Q: The target is a CARDB domain-containing protein from a Syntrophomonadaceae bacterium: MAKLFTTGPVENGVSNPALSVMVKVLNNSSTNNLTATITLYSIDGSKSEVSRETLTVSPLSADFKSFEVDLLREYEVQIQVDREEAALVSVWGLDADANLIAAQRFASSELKDYYMPFAKIRKINFSRSKKKKKGR
The starting minibinder is: HESPAAKRHRINLTVVNRYINAIDEYEGVSLDEVRRYGDELLSGDLSLGDFLEHAWDLLREAREAARAAAAQ

Computed backbone of the complex, before any changes:
């Protein structure tokens, strides 16, 4: 059973909007790799998967993945880890100047965590439909 | 090294182009409004936050219009 961390729904505020989100993963194991699966969801009335990335972090090391969120008015970041006892995760919203946005900063203790199987959520890319434009 | 003002303009241009491209993926949807708001952002008449407010709504509308048209 994998442990899952989530920001919950995050409003991308107009007064200081995030252009990107950086998800940081620290592996506190001295011996084992840590694999994190990071999923970005768009929330526009319903939840849709936008992007999914896998990150393998060496013992006693940290790494990160960045996601563009400028197309998202509301988003959620979920981080699922295969080795919960070693995993420390954080999520950081960054504005146009790459400055931290206080309202979109989630330290490890601020992320909701729980155990569950992966739920099947329909993959819908509202911002990158493969349907070709006809006409203008 | 790029000045802060030039960096902000480049970032704003990148954001505008990403929205134009995203809306352009939907069949039968005009780009006139997103281009107008983009011009206002790049000219300094509109803040980035206000641009994003409009652009988010325009993208949602484009998806709805394209979906409704495709349902025929």

A: All structures and binding effects here are computed from modelled interfaces, not measured.

Q: Binder Y19 contacts target D70 and L71, binder W56 contacts target N12, V14, L72 and R73, and both hydrogen-bond to D70's backbone. Assess whether Y19->W with W56->Q damages binding.

A: It does; predicted binding suffers badly, and the parent sequence stays. No reliable pose emerges, perhaps because glutamine cannot replace tryptophan's broad packing surface.

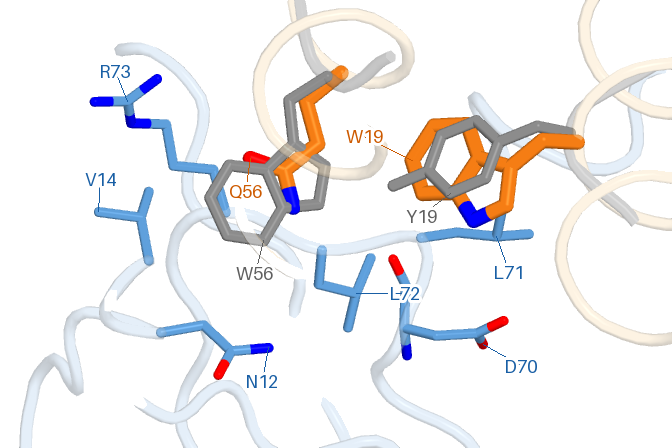
W56->Q and Y19->W are overlaid on the earlier pose near target D70, L71 and R73, with old side chains gray, new ones orange and target residues blue. Each close-up shows one of several predicted models, with close polar atoms joined by dashes; the text follows the consensus of the predictions, so the two can differ.

Q: Binder Y26 touches target S129, binder E53 touches target V14, and binder E27 has no stable partner. Do Y26->I, E27->D and E53->Q improve binding?

A: No, they make predicted binding worse. The variant's placement is uncertain, so contacts cannot explain why.

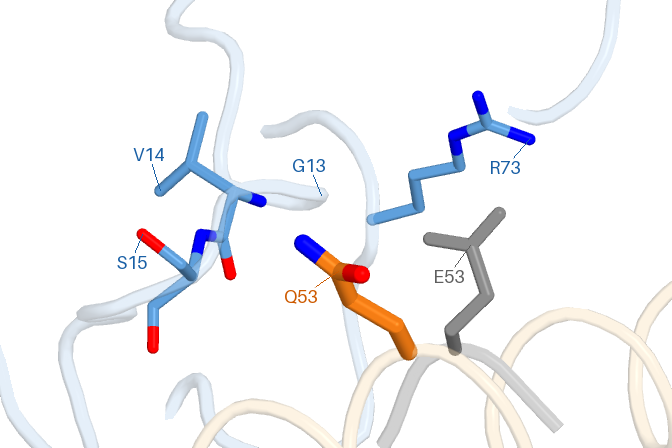
E53->Q is shown near target G13, V14, S15 and R73.

Q: Binder K7 lacks a lasting contact, while Y19 meets target D70 and L71. Should K7->R with Y19->F be considered a gain-of-binding variant?

A: Yes, it gains greatly in predicted binding and becomes the parent sequence. R7 rests against target D97 and hydrogen-bonds to target A96's backbone. F19 keeps the packing but gives up the hydrogen bond. The pose shifts, adding a backbone hydrogen bond between binder E53 and target R73. Arginine's extra donors and a less polar ring may both help, but neither mutation is tested alone.

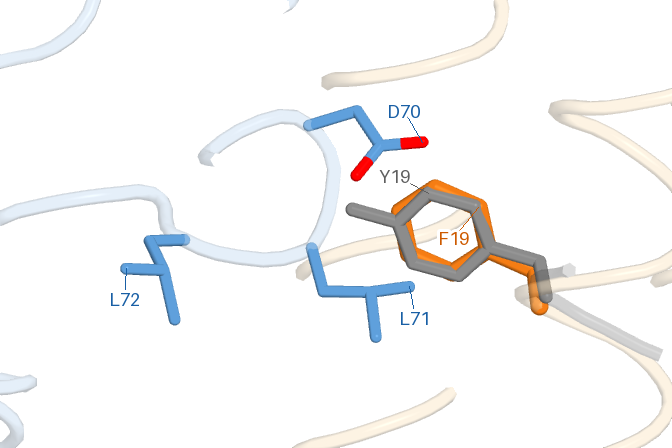
Y19->F is shown beside target D70, L71 and L72.

Q: Binder I11 lies against target A96, and binder R60 forms a salt bridge with target D44. Classify binding with I11->L and R60->L as increased, decreased or unchanged.

A: Sharply decreased, by prediction. Binder L11 reaches target L19 and A96, and binder L59 meets target L71, but binder V15 loses target L19. Binder L60 only grazes target D44, so the missing charge pair may outweigh the new packing.

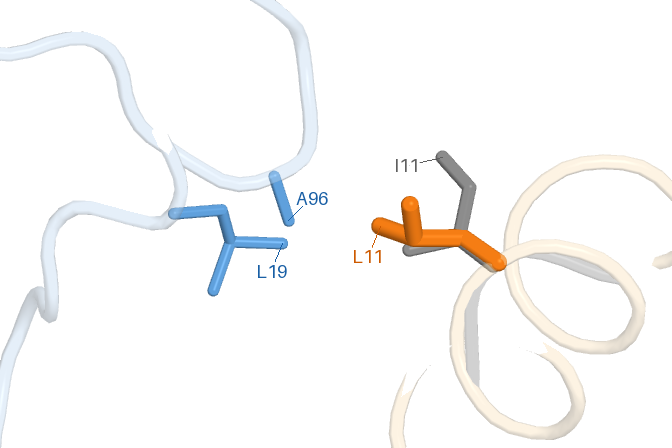
I11->L is overlaid on the new pose beside target L19 and A96.

Q: Binder V15 and L48 both touch target L19. Is the variant with V15->L and L48->K a poorer binder than the parent sequence?

A: Yes, it is predicted to be far poorer. The binder shifts, moving L15 to target D70 and K48 to target A96, and the backbone hydrogen bonds involving binder R7 and E53 disappear. Target L19 probably needs closely fitting nonpolar partners.

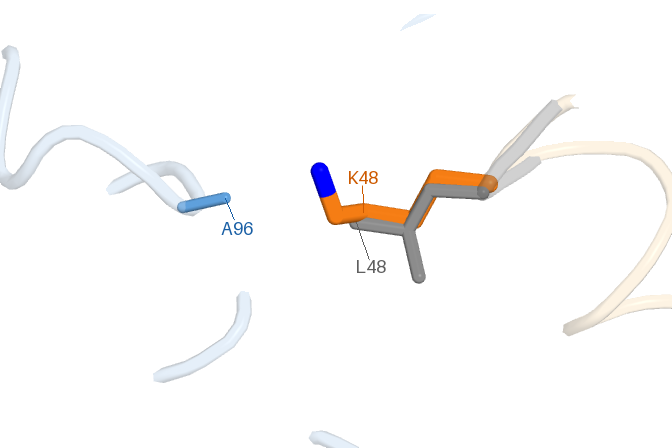
L48->K is overlaid on the new pose beside target A96.

Q: Binder R7 engages target A96 and D97, binder F19 covers target D70 and L71, and binder E33 has no regular partner. Were the binder to carry R7->K, F19->T and E33->P, how would it fare?

A: Worse than the parent sequence, as modelled. K7 holds no contact, and T19 only brushes target L71. In the shifted pose, target D70 trades packing with binder R18 for binder L52, while binder V15 and E53 also lose contacts. Losing the arginine and ring may matter, as may proline in helix 2.

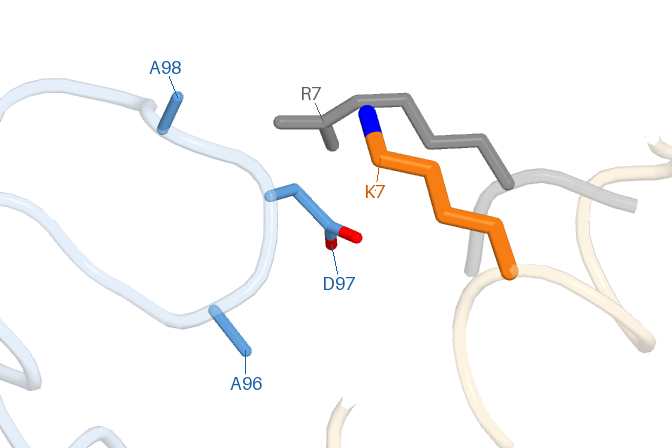
R7->K is shown near target A96, D97 and A98.

Q: Binder R7 and I11 meet target A96, while binder R18 lies along target E68, D70 and L71, pairing with D70's charge. Assess whether R7->I, I11->Y and R18->W damage binding.

A: They do; predicted binding suffers severely, with no dependable pose. Removing two positive charges beside acidic target residues is a plausible cause.

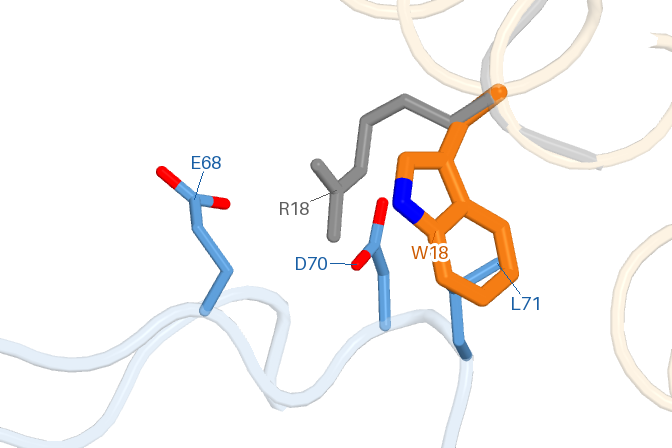
R18->W is overlaid on the earlier pose near target E68, D70 and L71.

Q: Binder F19 sits against target D70 and L71, and binder G49 skims target V14 and P17. Does F19->Y with G49->W improve binding?

A: No, it makes predicted binding much worse, leaving the pose unresolved. The starting design docks with tyrosine at 19, so crowding by tryptophan is the likelier reason this variant does not.

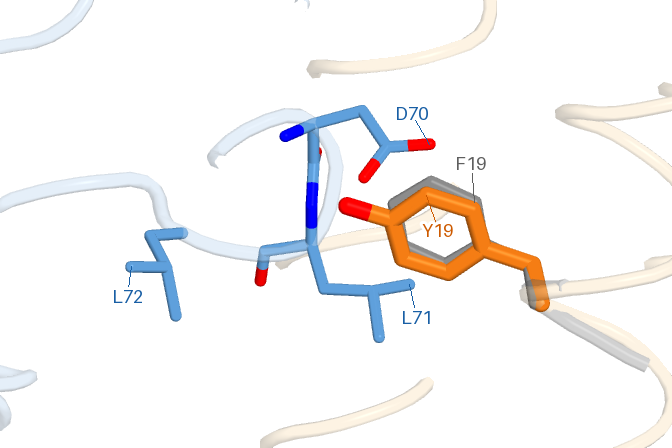
F19->Y is overlaid on the earlier pose near target D70, L71 and L72.

Q: Binder A22 touches target L71, and binder R60 pairs with target D44. Should A22->P with R60->Y count as a gain-of-binding variant?

A: No, it loses heavily in predicted binding and finds no convincing pose. Proline may distort helix 1, and tyrosine cannot supply the salt bridge.

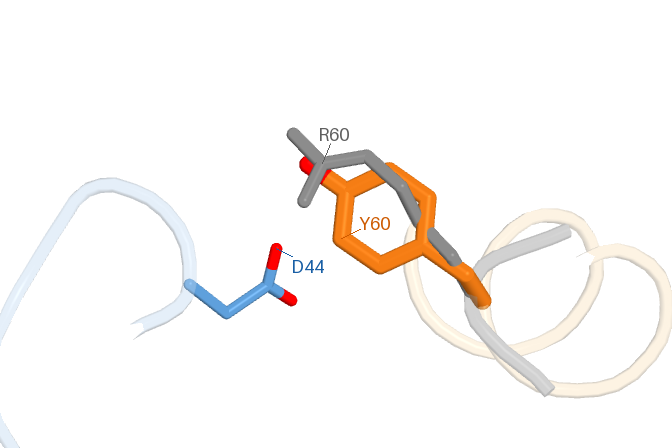
R60->Y is overlaid on the earlier pose beside target D44.

Q: Binder E27 and Q-free position 61, a glutamate, lack stable contacts, and G49 only grazes target V14 and P17. How would you classify the effect of E27->P, G49->A and E61->Q?

A: Predicted binding is increased, and this becomes the parent sequence. A49 nestles against target S15 and P17. As the pose shifts, binder W56 gains target G13 and binder E53 leaves target V14. Alanine's methyl plausibly fills a small gap and steadies helix 3, though the loop proline or reduced negative charge could contribute.

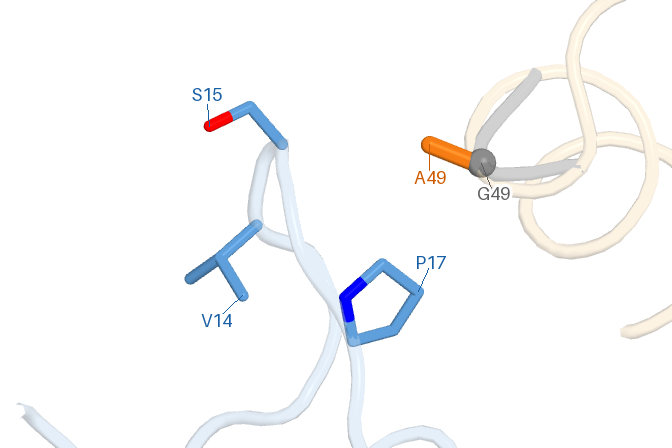
G49->A is overlaid on the new pose near target V14, S15 and P17.

Q: Binder R7 and R63 form salt bridges with target D97 and D44 respectively, and binder L52 touches target P17. Is the variant with R7->Y, L52->A and R63->M a poorer binder?

A: Yes, far poorer by prediction, with no trustworthy pose. Losing two charge pairs and shrinking a nonpolar contact probably removes too much support.

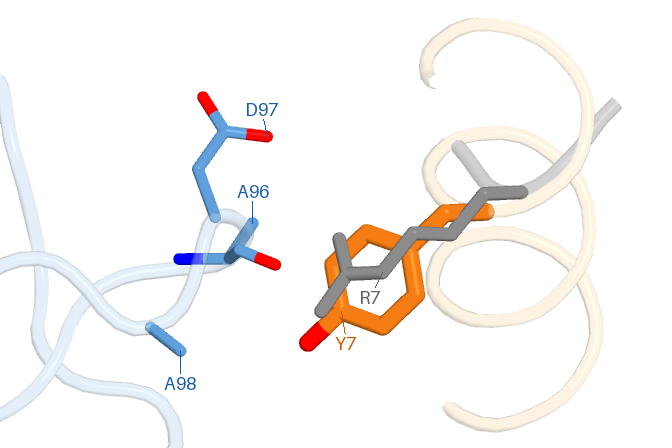
R7->Y is overlaid on the earlier pose near target A96, D97 and A98.

Q: Binder R18 now pairs with both target E68 and D70, while binder L52 rests on target P17. How would R18->P with L52->I fare?

A: It is expected to fare far worse than the parent sequence, and no clear pose forms. Proline removes the charge and may bend helix 1, obscuring any effect of isoleucine.

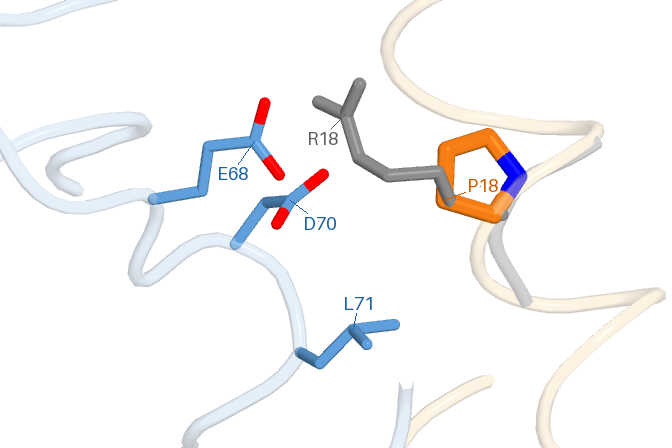
R18->P is overlaid on the earlier pose near target E68, D70 and L71.

Q: Binder I11 touches target A96, and binder R18 holds those same two salt bridges. Assess whether I11->L with R18->Y damages binding.

A: It does; computed binding falls steeply, without a settled pose. Tyrosine suits a helix better than proline, hinting that charge matters at 18. However, both variants containing I11->L fare badly, so it may share the blame.

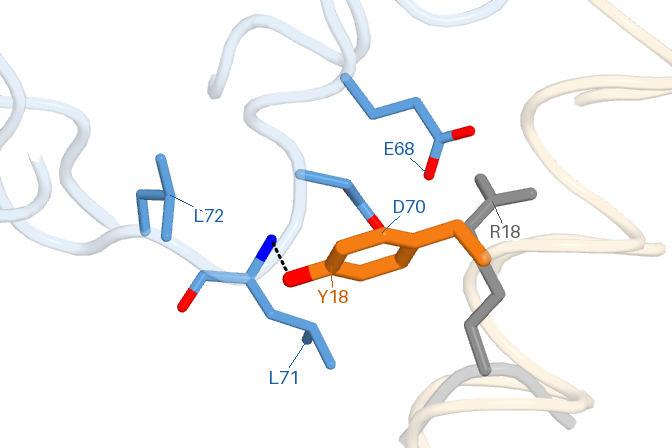
R18->Y is shown near target E68, D70, L71 and L72.

Q: Binder F19 contacts target D70 and L71, and binder E53 pairs with target R73. Does F19->H with E53->K improve binding?

A: No, it makes modelled binding worse. H19 keeps the packing and hydrogen-bonds to target D70's backbone, and binder L52 also reaches D70. But K53 scarcely meets target G13 and V14, and binder D57 loses its own bridge to target R73. Charge reversal beside that arginine is a likely cost.

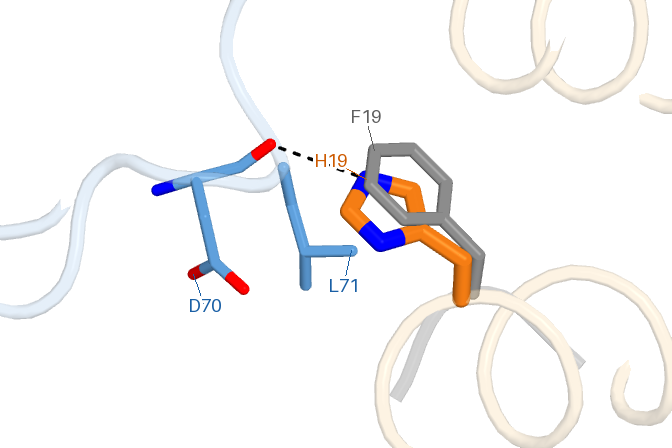
F19->H is shown beside target D70 and L71.

Q: Binder V16 and D32 have no consistent partners, unlike F19 against target D70 and L71. Do V16->I, F19->T and D32->S make a gain-of-binding variant?

A: No, it loses predicted binding. T19 hardly reaches target L71. Binder L52 and L59 pick up target D70 and L71, but binder V15 and A22 lose target L19 and L71, respectively. Threonine again seems too small to replace the ring.

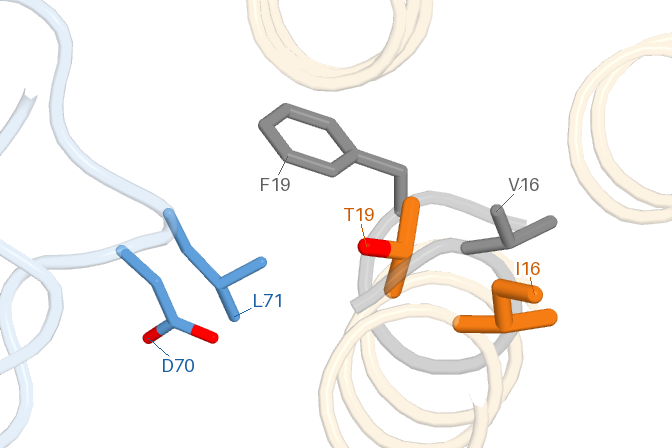
F19->T and V16->I are shown with target D70 and L71.

Q: Binder A22 meets target L71, and binder L48 meets target L19. Classify the effect of A22->L with L48->A.

A: Predicted binding is greatly decreased, and the placement is unreliable. Leucine may crowd one contact while alanine leaves a gap at the other.

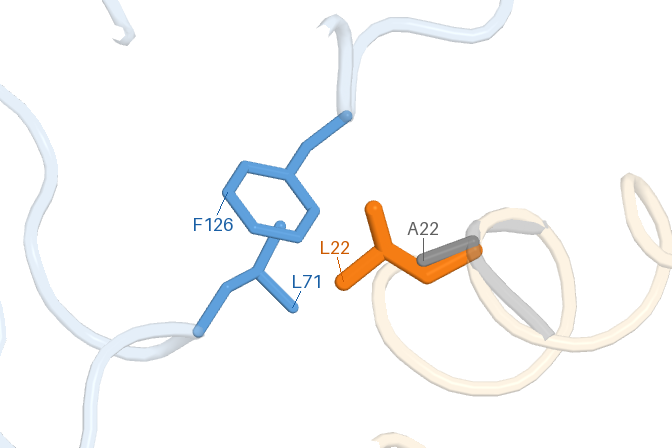
A22->L is overlaid on the earlier pose near target L71 and F126.

Q: Which design is best overall?

A: The one carrying K7->R, Y19->F, E27->P, G49->A and E61->Q, which has a confidently modelled interface and is predicted to bind far better than the start: HESPAARRHRINLTVVNRFINAIDEYPGVSLDEVRRYGDELLSGDLSLADFLEHAWDLLRQAREAARAAAAQ

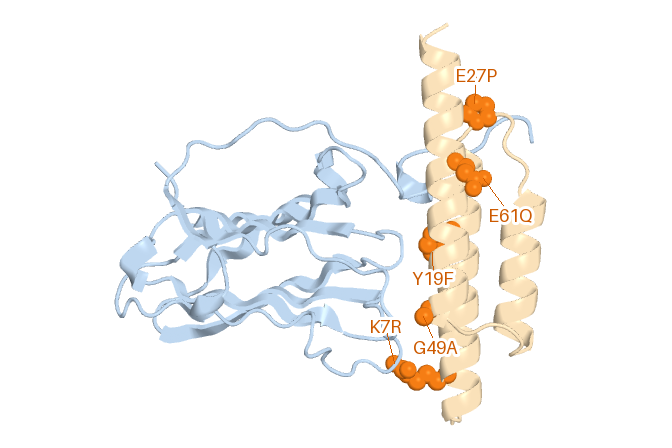
The final complex shows the target in pale blue and the binder in pale orange, with changed side chains as orange spheres.

Q: What does this target want from a binder?

A: The mutations come in groups, so individual preferences are inferences. The predictions favor a nonpolar center on binder helices 1 and 3: phenylalanine at 19 and alanine at 22 against target L71, V15 and L48 against target L19, and I11 against target A96. Binder A49 and L52 cover target P17, while the broad ring of binder W56 spans the target loops around N12 and L72.

Around that center they favor complementary charges: binder arginines at 7 and 8 for target D97, at 18 for target E68 and D70, and at 60 and 63 for target D44. Binder E53 and D57 pair with target R73, and binder D24 with target K133. They disfavor removing or reversing the paired charges, shrinking the nonpolar anchors, adding bulk at binder positions 22 or 49, and placing proline inside helices.